Researcher: A proline on the target, a bacterial polymerase nucleotidyl transferase domain-containing protein, sits among several side chains of our nanobody. Both chains are numbered sequentially, without an antibody scheme.

Target: MVTRETRLIIKKYILELEKNGLEISKVFLFGSHAYGTPSKDSDIDLLIISPQFDSKDREKYSAILWMATETVDYLIEPIGVGENFFNSNEFSPLLDLVKAKGLEIAA

Starting binder: QVQLQESGGGLVQAGGSLRLSCAASGSIFSTYMVGWYRQAPGKQRELVAVIHKSSTYYADSVKGRFTISRDNAKNTVYLQMDSLRPEDTAVYYCNAFDVVVGPAQYWGQGTQVTVSS

Modelled complex:
Amino acid sequence: MVTRETRLIIKKYILELEKNGLEISKVFLFGSHAYGTPSKDSDIDLLIISPQFDSKDREKYSAILWMATETVDYLIEPIGVGENFFNSNEFSPLLDLVKAKGLEIAA
Amino acid sequence: QVQLQESGGGLVQAGGSLRLSCAASGSIFSTYMVGWYRQAPGKQRELVAVIHKSSTYYADSVKGRFTISRDNAKNTVYLQMDSLRPEDTAVYYCNAFDVVVGPAQYWGQGTQVTVSS
Repeated sequence: MVTRETRLIIKKYILELEKNGLEISKVFLFGSHAYGTPSKDSDIDLLIISPQFDSKDREKYSAILWMATETVDYLIEPIGVGENFFNSNEFSPLLDLVKAKGLEIAA
Repeated sequence: QVQLQESGGGLVQAGGSLRLSCAASGSIFSTYMVGWYRQAPGKQRELVAVIHKSSTYYADSVKGRFTISRDNAKNTVYLQMDSLRPEDTAVYYCNAFDVVVGPAQYWGQGTQVTVSS
């Protein structure tokens, strides 16, 4: 399952995002750290849900996602989506994969 | 914009194999999360397999029998389907999801797979 070290990195990342003004609704871990066999060089794949990604300003908030990886851990691979998309009835490999195998991280 | 074309479907006997192809045009496929879905008559569309970068995922019903792969040079994603069963009969759809630019996704037209007993 998820190591203590990986959990601490994710919590540090979430705090950095919030410090920079991102309103976080939910965070999911997916990929090898959630359901695979991660190595120390494996990306930490995170899905970040925020209402700010539903807005015209989404590129601004996407930049915050990537800038925070430089501060916290470059292995973090963030994907940001809005609440409207996350709660939609659309089929999406990202959402369907996260729903099936993702791990929600307590904010 | 991305345009997707599935191919490789057909009629096959139980225990047989098929390889589906999802060829993309108009965009670089390597940055997309690509999924194969299927929809059997009277059932909801369901996720079968996903490839993103070097990571893959499979639904429990196909794990060990299906293999998803990507050829970036040909801008194509494949679904190798082995040990086919009648319950694998469905229309198979390819979906490309752009994780970088924004939540845009694209569907192919579908390809029919029919597995006879």

Modeller: That is the target's Pro93, met by binder Met33, Tyr37, Val50, Asn95 and Phe97. Nothing here is measured; every structure and binding effect is computed.

Researcher: Does K53H+Y57Q bind more tightly or more loosely than the start, our first reference?

Modeller: More loosely, by prediction. Binder Lys53 forms salt bridges with target Asp43 and Asp45, which the shorter, mostly neutral histidine loses. Gln57 keeps target Leu97 but trades Lys101 for Tyr35. Either change could be responsible.

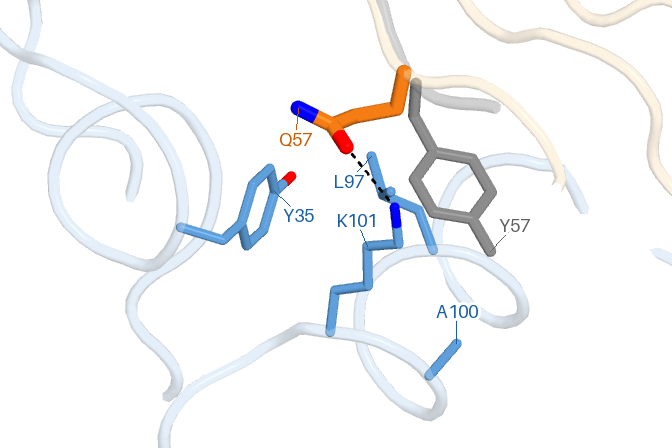
Y57Q, old side chain gray and new orange, with target Tyr35, Leu97, Ala100 and Lys101 in blue. Each close-up shows one of several predicted models, with close polar atoms joined by dashes; the text follows the consensus of the predictions, so the two can differ.

Researcher: Does Y57V+F97L+G102K+P103Y enhance binding?

Modeller: No, it reduces predicted binding. Binder Phe97 spans target Phe85, Pro93 and Leu94, whereas leucine reaches only Leu94. Tyr103 moves from target Phe85 to Val81, Lys102 finds no lasting partner, and Val57 adds target Tyr35. Uncovering Phe85 may be the cost.

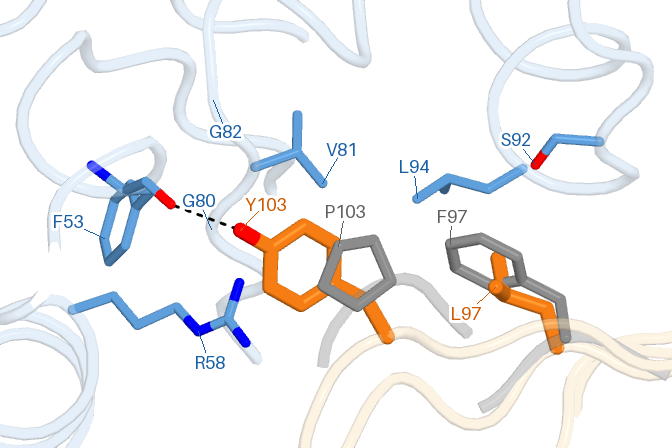
F97L and P103Y, with target Arg58, Val81 and Leu94.

Researcher: Does H52Y leave affinity intact?

Modeller: No, predicted affinity actually increases. Binder His52 has no stable contact, but the longer tyrosine rests against target Phe30, probably burying more nonpolar surface. Binder Gly102 also gains a backbone hydrogen bond to target Arg58. This becomes the reference.

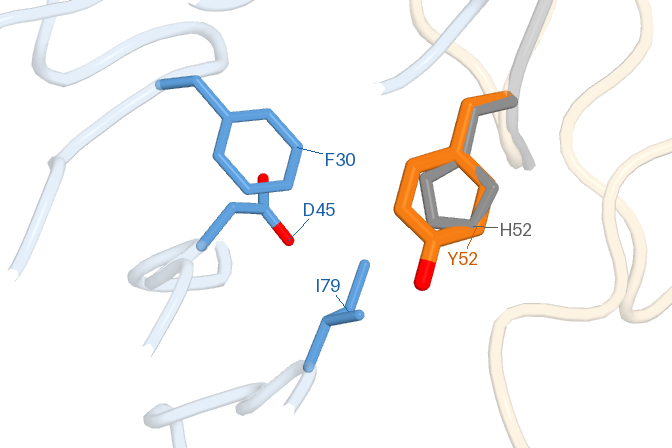
H52Y, with target Phe30, Asp45 and Ile79.

Researcher: Is G35S tighter or looser than the reference?

Modeller: Looser, in the model. Binder Gly35 only grazes target Pro93. Serine presses against it, but binder Val50 loses Pro93 and Gln105 stops nestling against target Ser92. Even a small side chain seems to crowd this spot.

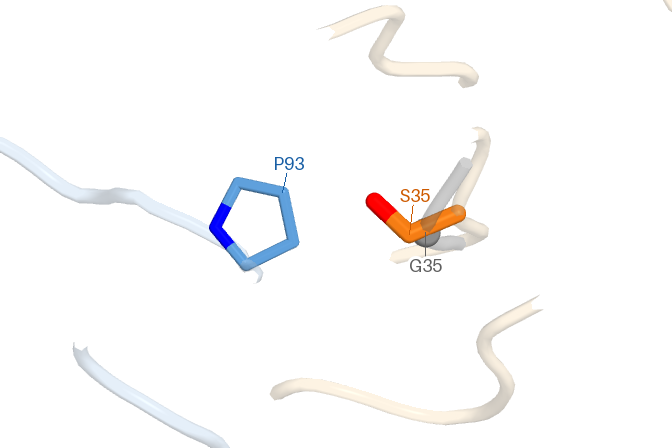
G35S, with target Pro93.

Researcher: Does K53N+Y57L improve binding?

Modeller: No, computed binding weakens. Leu57 adds target Asp96 and Ala100 to the tyrosine's contacts, but neutral Asn53 abandons both aspartates, and binder Tyr37 slips off target Pro93. The lost charge pairing plausibly outweighs the extra packing.

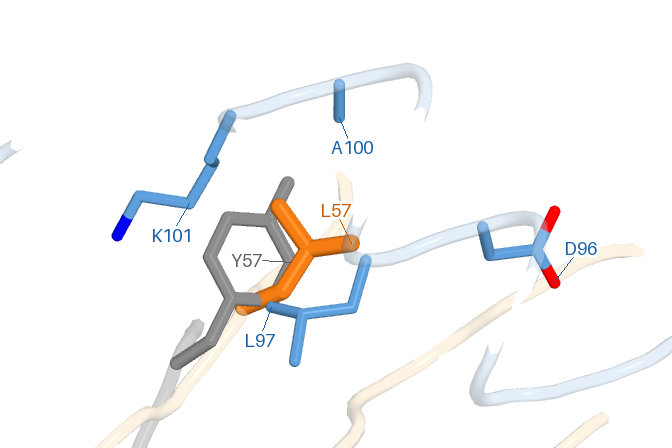
Y57L, with target Asp96, Leu97, Ala100 and Lys101.

Researcher: Does S55I+F97I preserve affinity?

Modeller: It actually raises predicted affinity. Binder Ser55 has no settled partner, while isoleucine covers target Phe30 and Gly31. Ile97 retains phenylalanine's partners, and binder Gln105 gains a hydrogen bond to target Ser92, though Gly102 loses its bond. The new hydrophobic cover may explain the gain, but neither change is isolated. Both enter the reference.

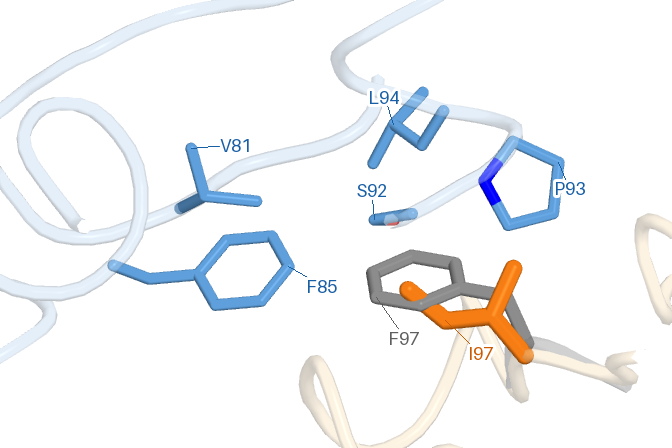
F97I, with target Phe85, Pro93 and Leu94.

Researcher: Does G35Y+I55Y+T56W+V99F bind more tightly or more loosely?

Modeller: Far more loosely, by prediction, with no reliable pose from which to read contacts. All the new side chains are bulky aromatics. Since serine already seems to crowd binder position 35, tyrosine there is a suspect.

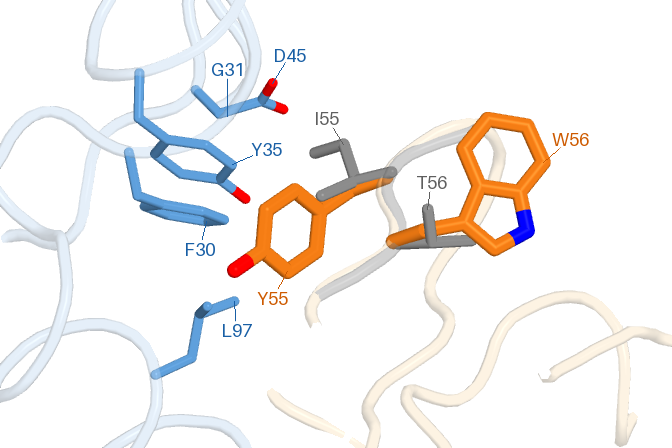
I55Y and T56W laid onto the reference's pose, with target Phe30, Gly31 and Asp45.

Researcher: Does V99T enhance binding?

Modeller: No, predicted binding is essentially unaltered. Threonine has valine's branched shape and leans on target Ile79 just as valine does, so the hydroxyl appears tolerated. The reference keeps valine.

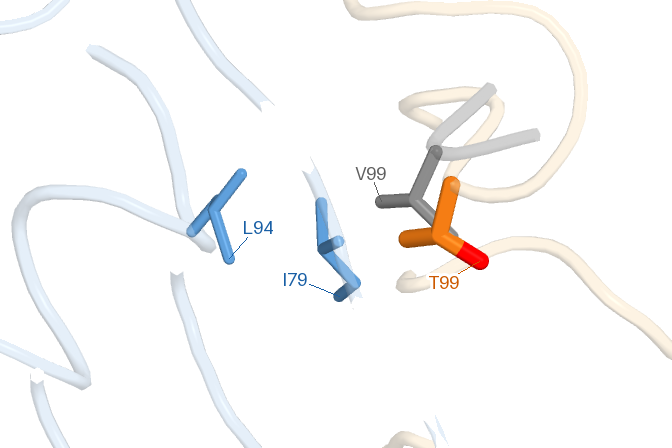
V99T, with target Ile79 and Leu94.

Researcher: Does V50Y+I55N+I97V+V101Q leave affinity intact?

Modeller: No, modelled affinity drops sharply. Val97 loses the target's Phe85, Pro93 and Leu94, and both Asn55 and binder Tyr52 leave target Phe30. Tyr50 adds target Leu97 and Gln101 hydrogen-bonds to target Glu59, but these apparently cannot replace so much hydrophobic contact.

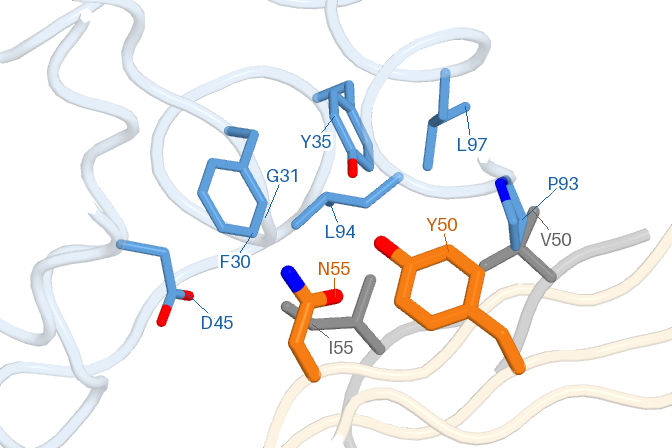
I55N and V50Y, with target Phe30, Gly31, Pro93 and Leu97.

Researcher: Is G35S+P103S tighter or looser?

Modeller: Much looser in the prediction, and no trustworthy pose emerges. In the reference, binder Gly35 skims target Pro93 and Pro103 lies against target Phe85. G35S is unfavorable alone, but contacts cannot explain the size of this drop.

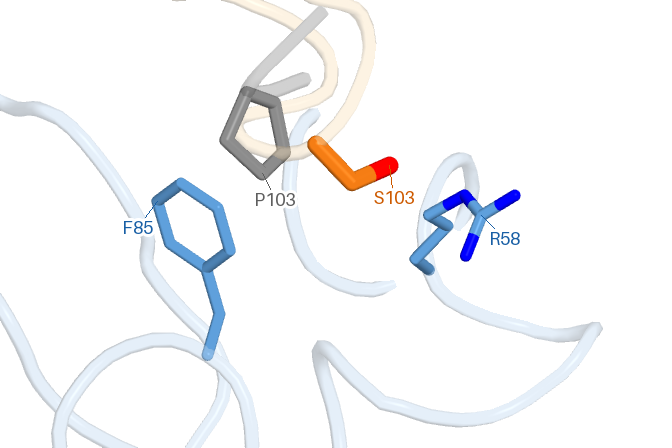
P103S, with target Arg58 and Phe85.

Researcher: Does I55H+Y57V strengthen binding?

Modeller: No, it greatly reduces predicted binding. His55 gains target Ser32 and a hydrogen bond to Asp45, but gives up Phe30. Val57 keeps target Leu97 and Lys101 while losing Ala100. The polar gain seems a poor exchange for nonpolar cover.

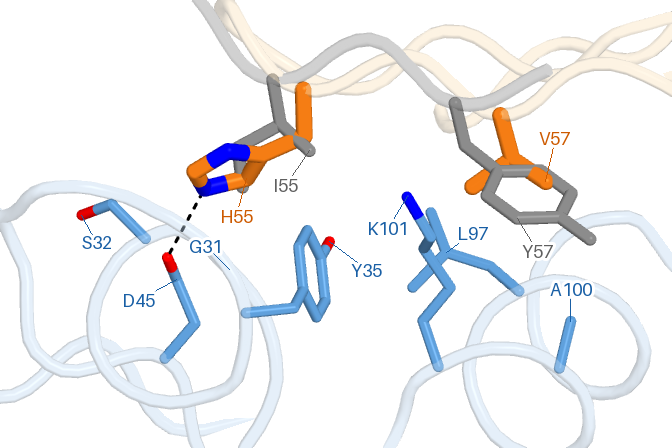
I55H and Y57V, with target Gly31, Ser32, Asp45 and Ala100.

Researcher: Does V101T preserve affinity?

Modeller: Yes, computed affinity is about intact. Binder Val101 just brushes target Arg58, and threonine hydrogen-bonds to it through the backbone, which needs no particular side chain. The reference stays.

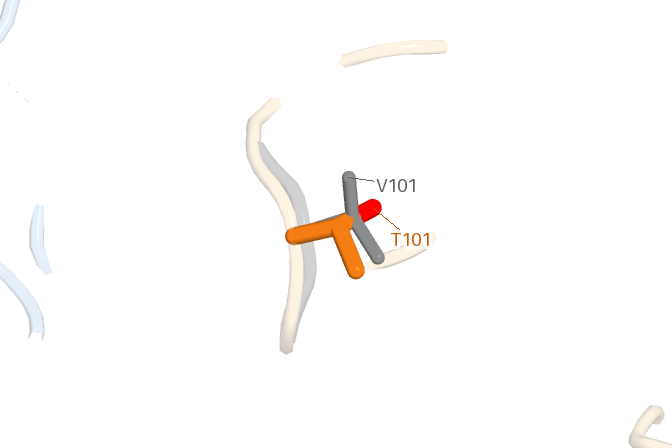
V101T, with no target residue close enough to be drawn.

Researcher: Does M33V+I97F+V99T+P103S bind more tightly or more loosely?

Modeller: More tightly, the model predicts. The restored Phe97 adds target Val81 to isoleucine's contacts and covers Phe85, which Ser103 vacates. Val33 holds target Pro93 and Leu94 but releases Leu97, now met by binder Val50 and Ile55. Thr99 stays on target Ile79. The pieces may fit better together, though none earns separate credit. All carry into the reference.

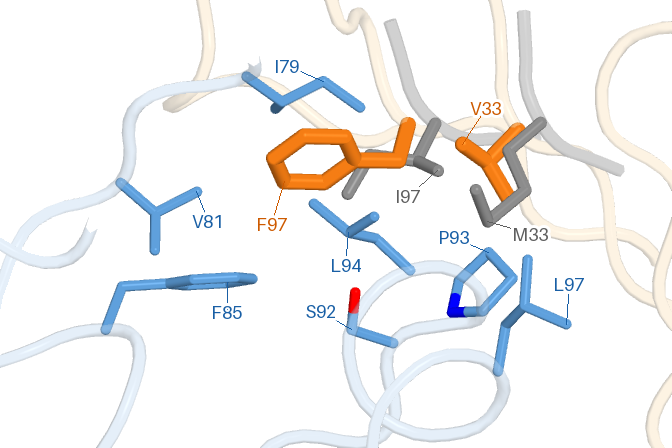
I97F and M33V, with target Val81, Phe85, Pro93 and Leu94.

Researcher: Does Y52Q enhance binding?

Modeller: No, predicted binding falls steeply. Binder Tyr52 now spans target Phe30 and Ile79. Glutamine keeps Phe30 but swaps Ile79 for Leu97, while binder Ile55 loses Phe30 and Leu97, and Tyr37 loses Pro93. The ring probably supports its neighbors as well as making its own contacts.

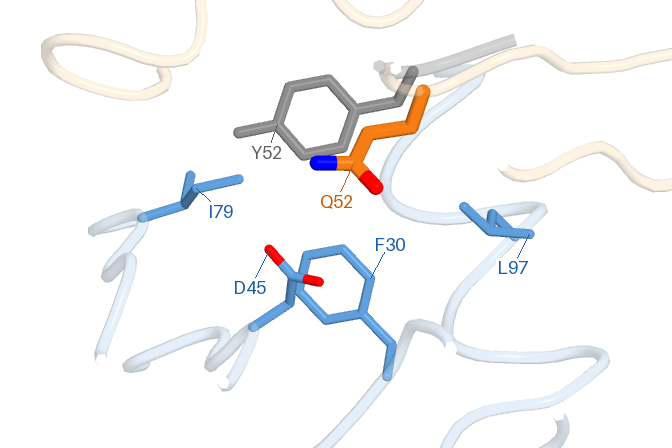
Y52Q, with target Phe30, Ile79 and Leu97.

Researcher: Does Y57W+G102D+S103Y+Q105S leave affinity intact?

Modeller: No, modelled affinity drops. Trp57 adds target Leu97 and Tyr103 meets target Arg58, but Asp102 finds no stable partner. Short Ser105 loses glutamine's hydrogen bonds to target Ser92 and the Phe91 backbone, and binder Val101 loses its backbone bond to Arg58. Those losses may outweigh the added packing.

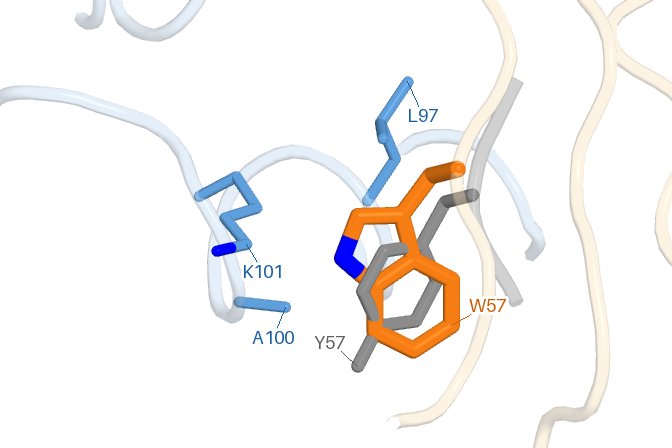
Y57W, with target Leu97, Ala100 and Lys101.

Researcher: Is K53R+Y57H+N95R+G102E tighter or looser?

Modeller: Looser, by prediction. Arg53 adds target Glu77 to lysine's salt bridges, Glu102 pairs with target Arg58, and His57 keeps tyrosine's partners. Arg95 hydrogen-bonds to the target's Phe91 backbone, but binder Gln105 loses that bond, Val101 loses its bond to Arg58, and Tyr37 leaves Pro93. The contacts do not clearly explain the net loss.

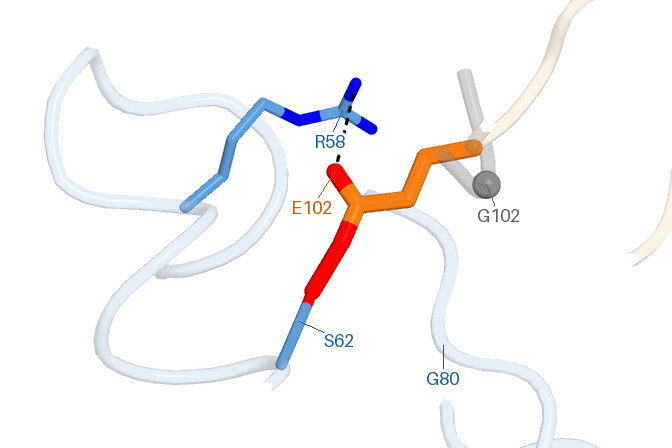
G102E, with target Arg58, Ser62 and Gly80.

Researcher: Which design is best overall?

Modeller: The one carrying M33V+H52Y+S55I+V99T+P103S relative to the start, with position 97 back at phenylalanine. It is predicted to bind far better than the starting design, with a confidently modelled interface.

Final binder: QVQLQESGGGLVQAGGSLRLSCAASGSIFSTYVVGWYRQAPGKQRELVAVIYKSITYYADSVKGRFTISRDNAKNTVYLQMDSLRPEDTAVYYCNAFDTVVGSAQYWGQGTQVTVSS

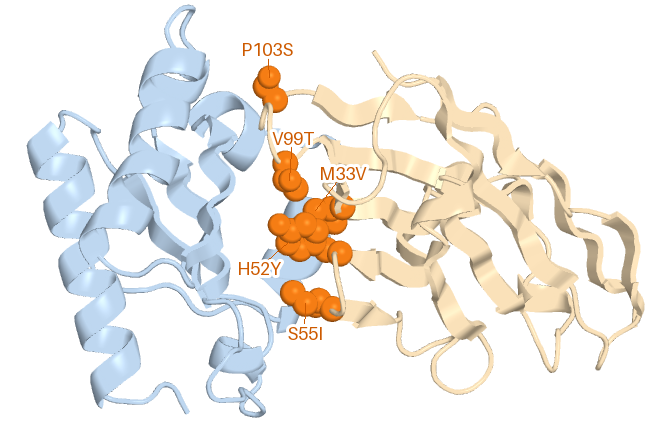
The whole final complex, target pale blue and binder pale orange, with side chains that differ from the start as orange spheres.

Researcher: What does this target want from a binder?

Modeller: The predictions favor hydrophobic cover in two places. Around target Pro93, Leu94 and Phe85, that means phenylalanine or isoleucine at binder position 97, supported by Val33 and Val50, with glycine leaving room at 35. At target Phe30, it means the aromatic Tyr52 beside the nonpolar Ile55. Binder framework residues Tyr37, Arg45 and Trp107 meet target Phe91, although no variant changes them.

The favored design also keeps positively charged Lys53 facing target Asp43 and Asp45, Gln105 hydrogen-bonding to the target's Phe91 and Ser92 loop, and Tyr57 against target Ala100 and Lys101. That evidence is weaker, since those positions only change alongside others. Binder positions 99 and 101 accept valine or threonine.

The predictions argue against a side chain at binder position 35, glutamine or histidine at 52 and, less directly, polar residues at 55 or valine at 97. Extra hydrogen bonds and salt bridges do not appear to repay the loss of established contacts.